User: The target is the Arabidopsis thaliana BTB/POZ domain-containing protein At4g08455: MRCISCREEYLPRNAGTCKECYVEAGETEEELKREIDDLKAKVAFLRLSSSLDHGTSSTSRSFTDVVLIASEDNAGSPPIPAHKSVLVSRSPVFKAMLENEMEESLSGTIKISDVSYDALRTFVYYLYTAEACLDEQMACDLLVMSEKYQVKHLKSYCERFLVTKLSPDNSLMTYAFAHQHNAKHVLDAALSQIVENMDKLTKREEYMELVEKDPRLIVEIYEAYLSKQVNTAAGGTSTSKTS

The starting binder is a nanobody: EVQLVESGGGLVQPGGSLRLSCAASRFTFSKYAMYWVRQAPGKGLEWVSEISADGSYTKYPDSVKGRFTISRDNAKNTLYLQMNSLRPEDTAVYYCAAGSYLPMPSGTKQSFDLRGQGTLVTVSS

This is the structural model for those sequences.
């Protein structure tokens, strides 16, 4: 008798309600599937993978008009050939650098002194493909680069990765890193992790380092902790709508 | 493109004083703990002073405690080292440095990749 899916149910209180939900959900699902397929086709059309050499392929594209050099690595880091049009379209910072009469525009060389070759290569690959193979170190390096060059899409990608890697063991240092680099999504996620594990984390060596190096972060953590204690007590004993 | 520029070095007699400055640009100075380090001729780098990002906590090795005072002005993006009662063994190139955090729980602190070219302090009769 519980076949309330309205295909055969005749109870007045069950009439049509589940069936209408079924139809609306089905129509919404089909619309979303069409939108996904359309977006996939657009991405396939726009992707520049075929114009970027994934290494030593003999099918490397000509028409590159700029090279990037990772100066942090010792002599011998290979130059990374690229297209100014791609750099400019992905980064307001490269746009300003390459459209103005700066040294980089005239020489065709961009030297980047605060990055490893592997991080720079992965960064450039991302500008072409929207893909990057991340580990925790690479995500940090690319997040810093994405902030420097204002590549918001890459910054969000690195932030999502770092959130998936959060644990009590790394939450304090992840919070400090995110604070230093204005990574709001990571910052909020790390703070929640810290507050939930305060009794364990106040014993850690990293906690003492933060007390010495950046005590304002410790104050922010405690303010968040105290706010949670107040809200938990109010929410647990009251049915009032809190703001 | 991150830049730290030290200044204020020079020749001074034993017992004298100097004030070093470090001008920071192209990063958010107030979010970094700052350091002074020095390198005497033929020696390695020696930590000299540390100040927290908001300036509320300072730390010194015994070799300079009571003689040197680190300070910062976050509104001017400037780090200072007041050096009093200078001794010949304080002769060195003095560098300022900024500390960066890493997300991993590591025994190794941040690198001092953000470091200036230094300013020479010579303490001699």
């Amino acid at each position: 008798m519980r076949c309330i899916s309205c295909r055969e149910e005749y109870l007045p209180r069950n009439a049509g309600t589940c069936k209408e939900c079924y139809v609306e959900a089905g129509e919404t699902e089909e619309e979303l599937k069409r939108e996904i397929d359309d977006l996939k086709a657009k991405v396939a059309f726009l992707r520049l993978s075929s114009s970027l050499d994934h290494g030593t392929s003999s099918t490397s594209r000509s028409f590159t008009d700029v090279v990037l050099i990772a100066s942090e690595d010792n002599a011998g880091s290979p130059p990374i050939p690229a297209h100014k049009s791609v750099l400019v379209s992905r980064s307001p910072v490269f746009k300003a650098m390459l459209e103005n009469e700066m040294e980089e525009s005239l020489s065709g060389t961009i030297k980047i002194s605060d990055v490893s070759y592997d991080a720079l290569r992965t960064f450039v690959y991302y500008l072409y493909t929207a893909e990057a193979c991340l580990d925790e170190q690479m995500a940090c390096d690319l997040l810093v680069m994405s902030e420097k060059y204002q590549v918001k899409h890459l910054k969000s990608y690195c932030e999502r990765f770092l959130v998936t890697k959060l644990s009590p063991d790394n939450s304090l240092m992840t919070y400090a890193f995110a604070h230093q680099h204005n990574a709001k999504h990571v910052l909020d996620a790390a703070l929640s992790q810290i507050v939930e594990n305060m009794d364990k984390l106040t014993k850690r060596e990293e906690y003492m380092e933060l007390v010495e190096k950046d005590p304002r972060l410790i104050v922010e953590i405690y303010e968040a902790y105290l706010s949670k204690q107040v809200n938990t007590a109010a929410g647990g004993t009251s049915t009032s709508k809190t703001s | 493109e991150v830049q730290l520029v030290e200044s204020g070095g020079g020749l001074v007699q034993p017992g004298g004083s100097l004030r070093l400055s470090c001008a920071a640009s192209r990063f958010t100075f107030s979010k970094y703990a700052m350091y002074w380090v020095r390198q005497a001729p033929g020696k390695g780098l020696e930590w000299v002073s540390e100040i927290s990002a908001d300036g509320s906590y300072t730390k010194y090795p015994d070799s300079v405690k009571g003689r040197f005072t680190i300070s910062r002005d976050n509104a001017k993006n400037t780090l200072y080292l007041q050096m009093n009662s200078l001794r010949p063994e304080d002769t060195a190139v003095y560098y300022c440095a900024a500390g960066s955090y890493l997300p991993m729980p590591s025994g190794t602190k941040q690198s001092f990749d953000l470091r200036g070219q230094g300013t020479l302090v010579t303490v001699s009769s």

Where does it sit?

Expert: On a mostly helical surface. With each chain numbered sequentially, the binder's CDR1 meets target His179, Gln180 and Asn182, while CDR2 lies against target Glu212, Lys213 and Arg216. From CDR3, Tyr101 and Pro103 rest on a largely nonpolar patch around target Phe177. All structures and mutation effects here are computed, not measured. Each mutant is built on the best design so far, the template.

User: Is the interaction with the target likely to be reinforced by M104L?

Expert: No, it is likely undermined. Met104 in CDR3 only grazes target Gln137 and Met173, yet with leucine the binder has no reliable predicted placement. Such light contacts do not explain the loss.

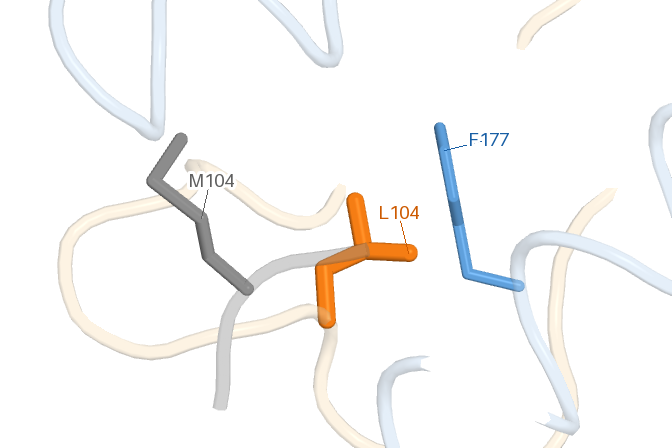
M104L near target Phe177, with the old binder overlaid on the new pose, the old side chain gray, the new one orange and the target blue. The close-ups each come from a single predicted structure, whose polar contacts are dashed; a bond that most other predictions lack is treated as absent in the text.

User: Does E50W hurt binding?

Expert: Yes, it is predicted to. Glu50 in CDR2 sits near the like charge of target Glu212. Tryptophan removes that charge but leaves the pose uncertain, perhaps because its large ring fits poorly.

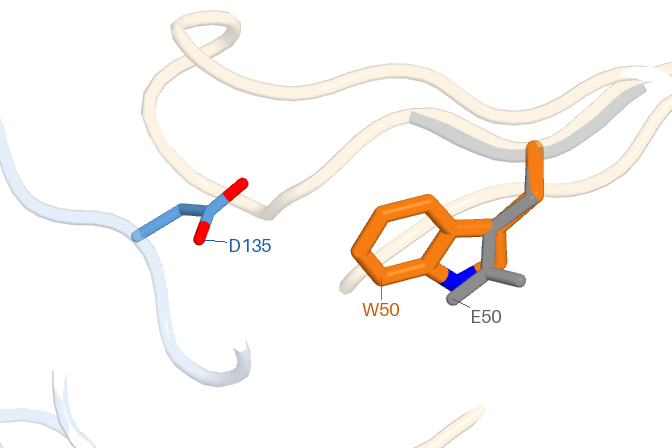
E50W, with target Asp135.

User: Following E50Q+M104F, how does the binder compare with the template?

Expert: It is predicted to bind worse. Glutamine neutralizes the charge near target Glu212, and phenylalanine offers a broader nonpolar face, but no dependable pose results. The two effects cannot be separated here.

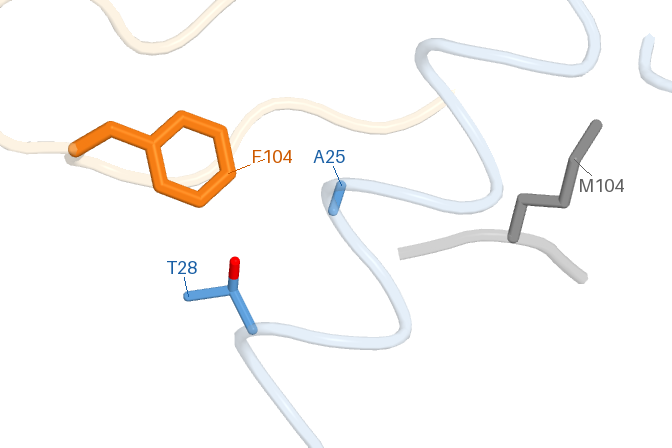
M104F, with target Ala25 and Thr28.

User: Is the interaction likely to be reinforced by A53Q+M104F?

Expert: Yes, the predicted gain is large, and this mutant becomes the template. In CDR2, Ala53 makes a backbone hydrogen bond to target Lys213, whereas Gln53 lies against target Asp214 and hydrogen-bonds to it. Binder Phe104 nestles among target Glu136, Cys140, Leu162, Lys165 and Asn170, and binder Tyr101 gains contact with target Met173 and Leu217.

The ring plausibly fills space that methionine leaves open. Still, neither mutation earns sole credit, and M104F loses when paired with E50Q.

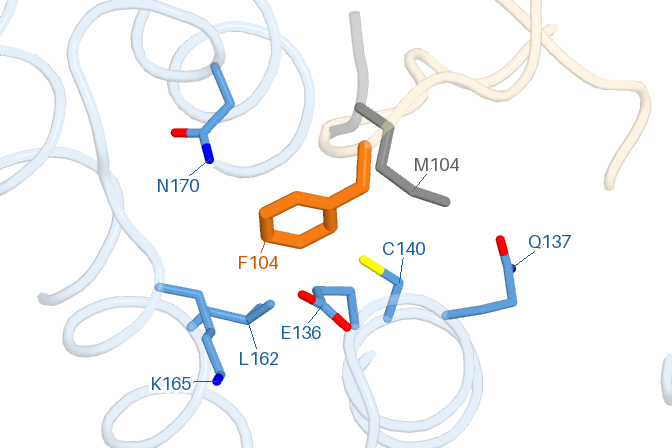
M104F, with target Glu136, Gln137, Cys140, Leu162, Lys165 and Asn170.

User: Does K31Q+F104M hurt binding?

Expert: Yes, predicted binding falls sharply. In the template, Lys31 of CDR1 hydrogen-bonds with target His179, Gln180 and Asn182. The mutant shortens and neutralizes that side chain, gives up the ring beside target Cys140, and cannot be placed with confidence. Either change could be responsible.

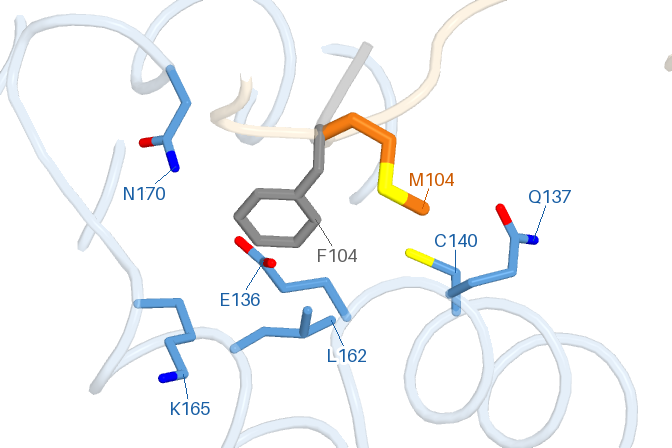
F104M, with target Glu136, Gln137, Cys140, Leu162, Lys165 and Asn170.

User: How does Q53E compare with the template?

Expert: It is expected to bind far worse, and its pose is unresolved. Binder Gln53 can donate a hydrogen bond to target Asp214. Glutamate has nearly the same shape but lacks the donor, and probably repels the aspartate.

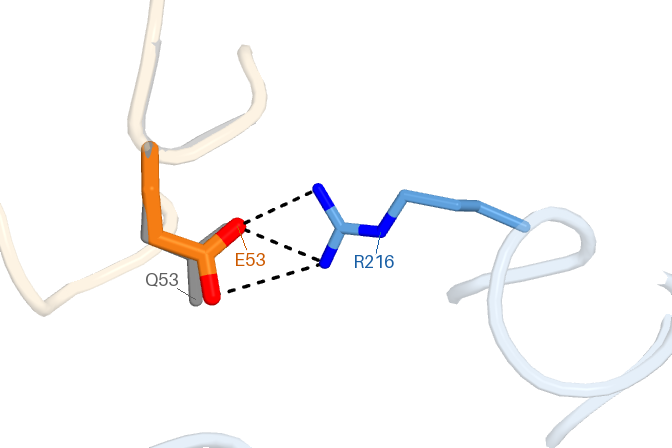
Q53E, with target Arg216.

User: Is E50Q+G99Y likely to reinforce the interaction?

Expert: No, it is predicted to undermine it severely. In this template, binder Glu50 forms a salt bridge with target Lys213, which Gln50 trades for a hydrogen bond to the backbone of target Glu212. In CDR3, Tyr99 keeps glycine's backbone bond to target Gln180 and adds contacts with target Glu209 and Lys213.

The pose shifts, however. Binder Glu1 reaches target Ser113 and Lys148, while binder Lys31 loses its hydrogen bonds to target His179 and Gln180. The new contacts apparently do not repay those lost.

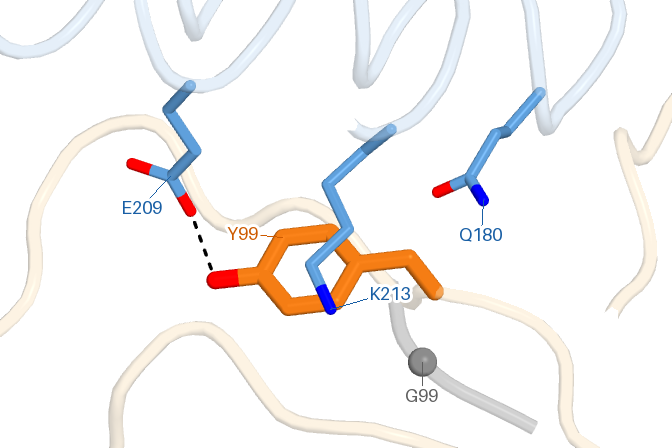
G99Y, with target Gln180, Glu209 and Lys213.

User: Does S100E+F104M hurt binding?

Expert: Yes, greatly, according to the prediction. Ser100 in CDR3 only brushes target Gln180 and His181, while binder Phe104 is well seated. The mutant has no convincing pose. Both mutants that restore Met104 fare badly, which suggests that the ring matters, though each carries a second mutation.

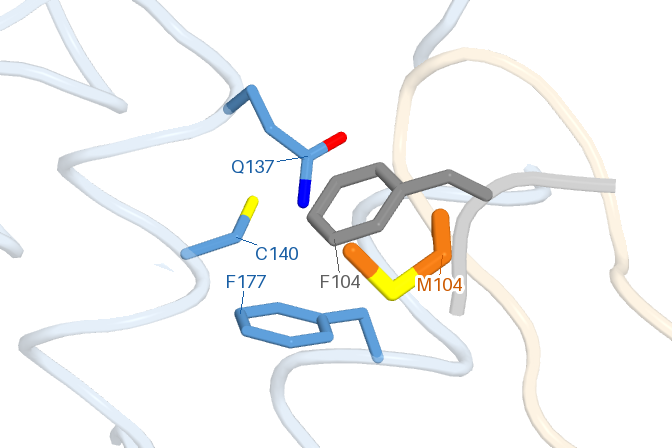
F104M, with target Gln137, Cys140 and Phe177.

User: Following L102R+L114Y, how does the binder compare?

Expert: It is predicted to bind better, and both CDR3 mutations enter the template. Binder Leu102 and Leu114 hardly reach target Met173 and Asp114, respectively. Now Arg102 lies along target Cys140 and forms a salt bridge with target Asp141, and Tyr114 rests against target Lys148. Binder Tyr32 and Asp113 also gain hydrogen bonds to target His181, and the latter touches target Val144. Longer side chains with polar ends seem to suit this charged helix, though their shares of the gain are unknown.

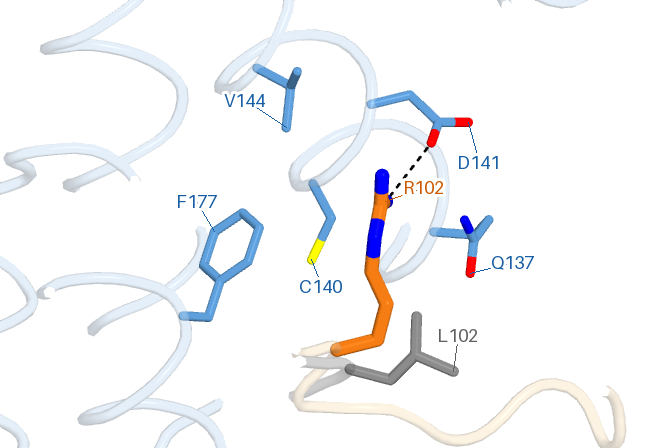
L102R, with target Gln137, Cys140, Asp141, Val144 and Phe177.

User: Is the interaction likely to be reinforced by S111V?

Expert: No, it is likely left as is, so the template keeps serine. Neither residue at this CDR3 position holds a steady contact. Elsewhere, gains and losses may cancel: binder Glu1 picks up hydrogen bonds to target Lys111 and Ser113, for example, while binder Arg115 loses its salt bridge with target Asp73.

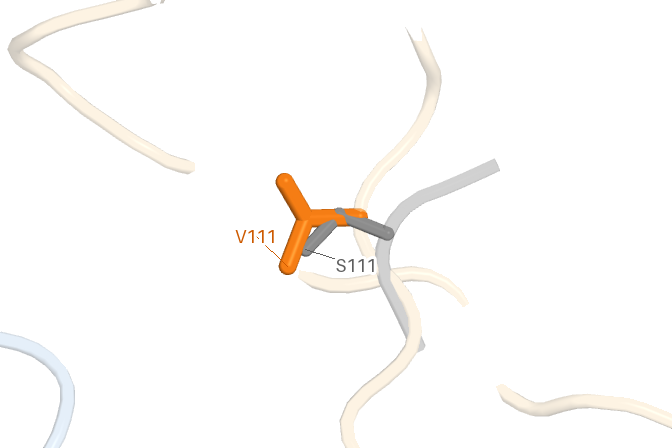
S111V, with no target residue close enough to draw.

User: Does S111Y hurt binding?

Expert: No, it is predicted to help slightly, and it is carried forward. Unlike serine, the longer tyrosine just reaches target Gln137, while binder Lys31 loses some packing against target His179. So faint a new contact is only a tentative explanation.

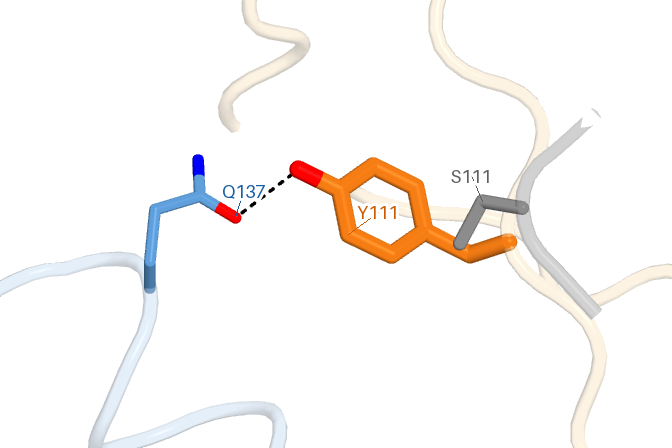
S111Y, with target Gln137.

User: How does Y32L+R102N compare with the template?

Expert: Its modelled binding is far worse, with no trustworthy pose. In the template, Tyr32 of CDR1 leans on target Gln180, and binder Arg102 touches target Cys140 and Phe177 while pairing with Asp141. Short, neutral asparagine cannot make that salt bridge, though losing the tyrosine ring may also contribute.

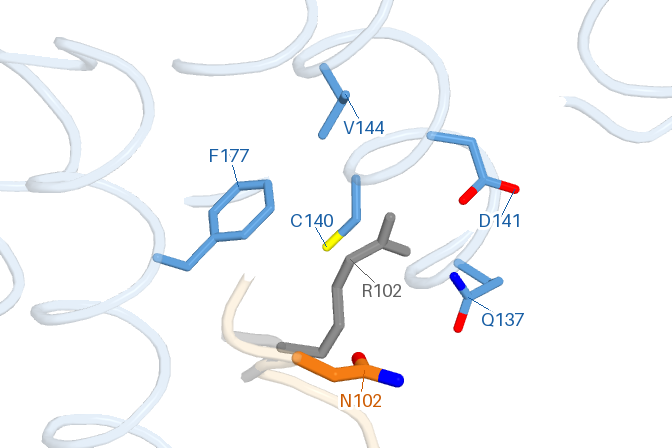
R102N, with target Gln137, Cys140, Asp141, Val144 and Phe177.

User: Is Y57H+P103W likely to reinforce the interaction?

Expert: No, a large loss is predicted. Tyr57 in CDR2 covers target Glu212 and Lys213, and binder Pro103 fits against target Cys140, Thr174 and Phe177. The mutant's placement is uncertain. Tryptophan may crowd the patch or loosen a loop that proline stiffens, and histidine offers less surface than tyrosine.

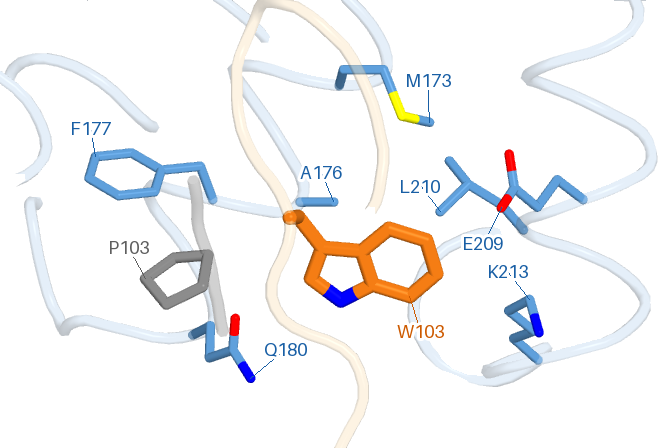
P103W, with target residues including Met173, Phe177, Gln180 and Leu210.

User: Does Y32H+Q53N hurt binding?

Expert: Yes, predicted binding is weaker, although both positions keep their partners. Binder His32 still touches target Gln180 and adds a hydrogen bond, and binder Asn53 still bonds to target Asp214. Farther off, binder Tyr114 loses target Lys148, while binder Arg115 pairs with target Glu72 and binder Lys31 regains packing on target His179. These contacts do not clearly explain the decline.

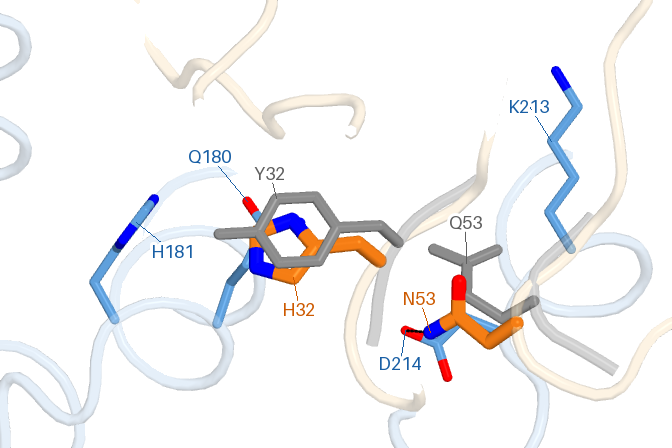
Y32H+Q53N, with target Gln180, His181, Lys213 and Asp214.

User: Which design comes out best overall?

Expert: The one carrying A53Q+L102R+M104F+S111Y+L114Y, which has a confidently modelled interface and is predicted to bind far better than the start: EVQLVESGGGLVQPGGSLRLSCAASRFTFSKYAMYWVRQAPGKGLEWVSEISQDGSYTKYPDSVKGRFTISRDNAKNTLYLQMNSLRPEDTAVYYCAAGSYRPFPSGTKQYFDYRGQGTLVTVSS

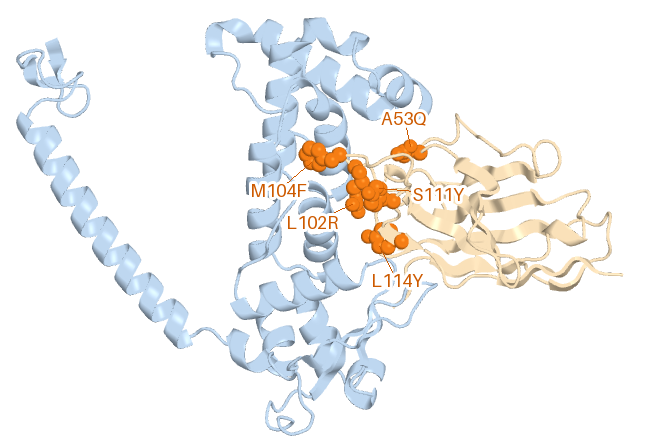
The whole final complex, with the target pale blue, the binder pale orange and the side chains that differ from the start as orange spheres.

User: What does this target want from a binder?

Expert: The predictions favor a CDR3 core of Tyr101, Pro103 and Phe104, whose rings cover the helices around target Phe177 and Cys140. The case for Tyr101 rests on contacts alone.

Around that core, they favor complementary polar groups: a glutamine at binder position 53 for target Asp214, an acid at 50 for target Lys213, and a long cation at 102 for target Asp141. Binder Lys31, Tyr32 and the Gly99 backbone hold target Gln180, while binder tyrosines at 57 and 114 rest on long charged side chains. Another at 111 adds a little. Most of these preferences come from paired mutations, so individual contributions are uncertain.

The predictions argue most directly against glutamate at binder position 53, tryptophan at 50 and leucine at 104. With less certainty, they disfavor bulk at 99 or 103, and giving up the ring at 104 or the salt bridges from 50 and 102.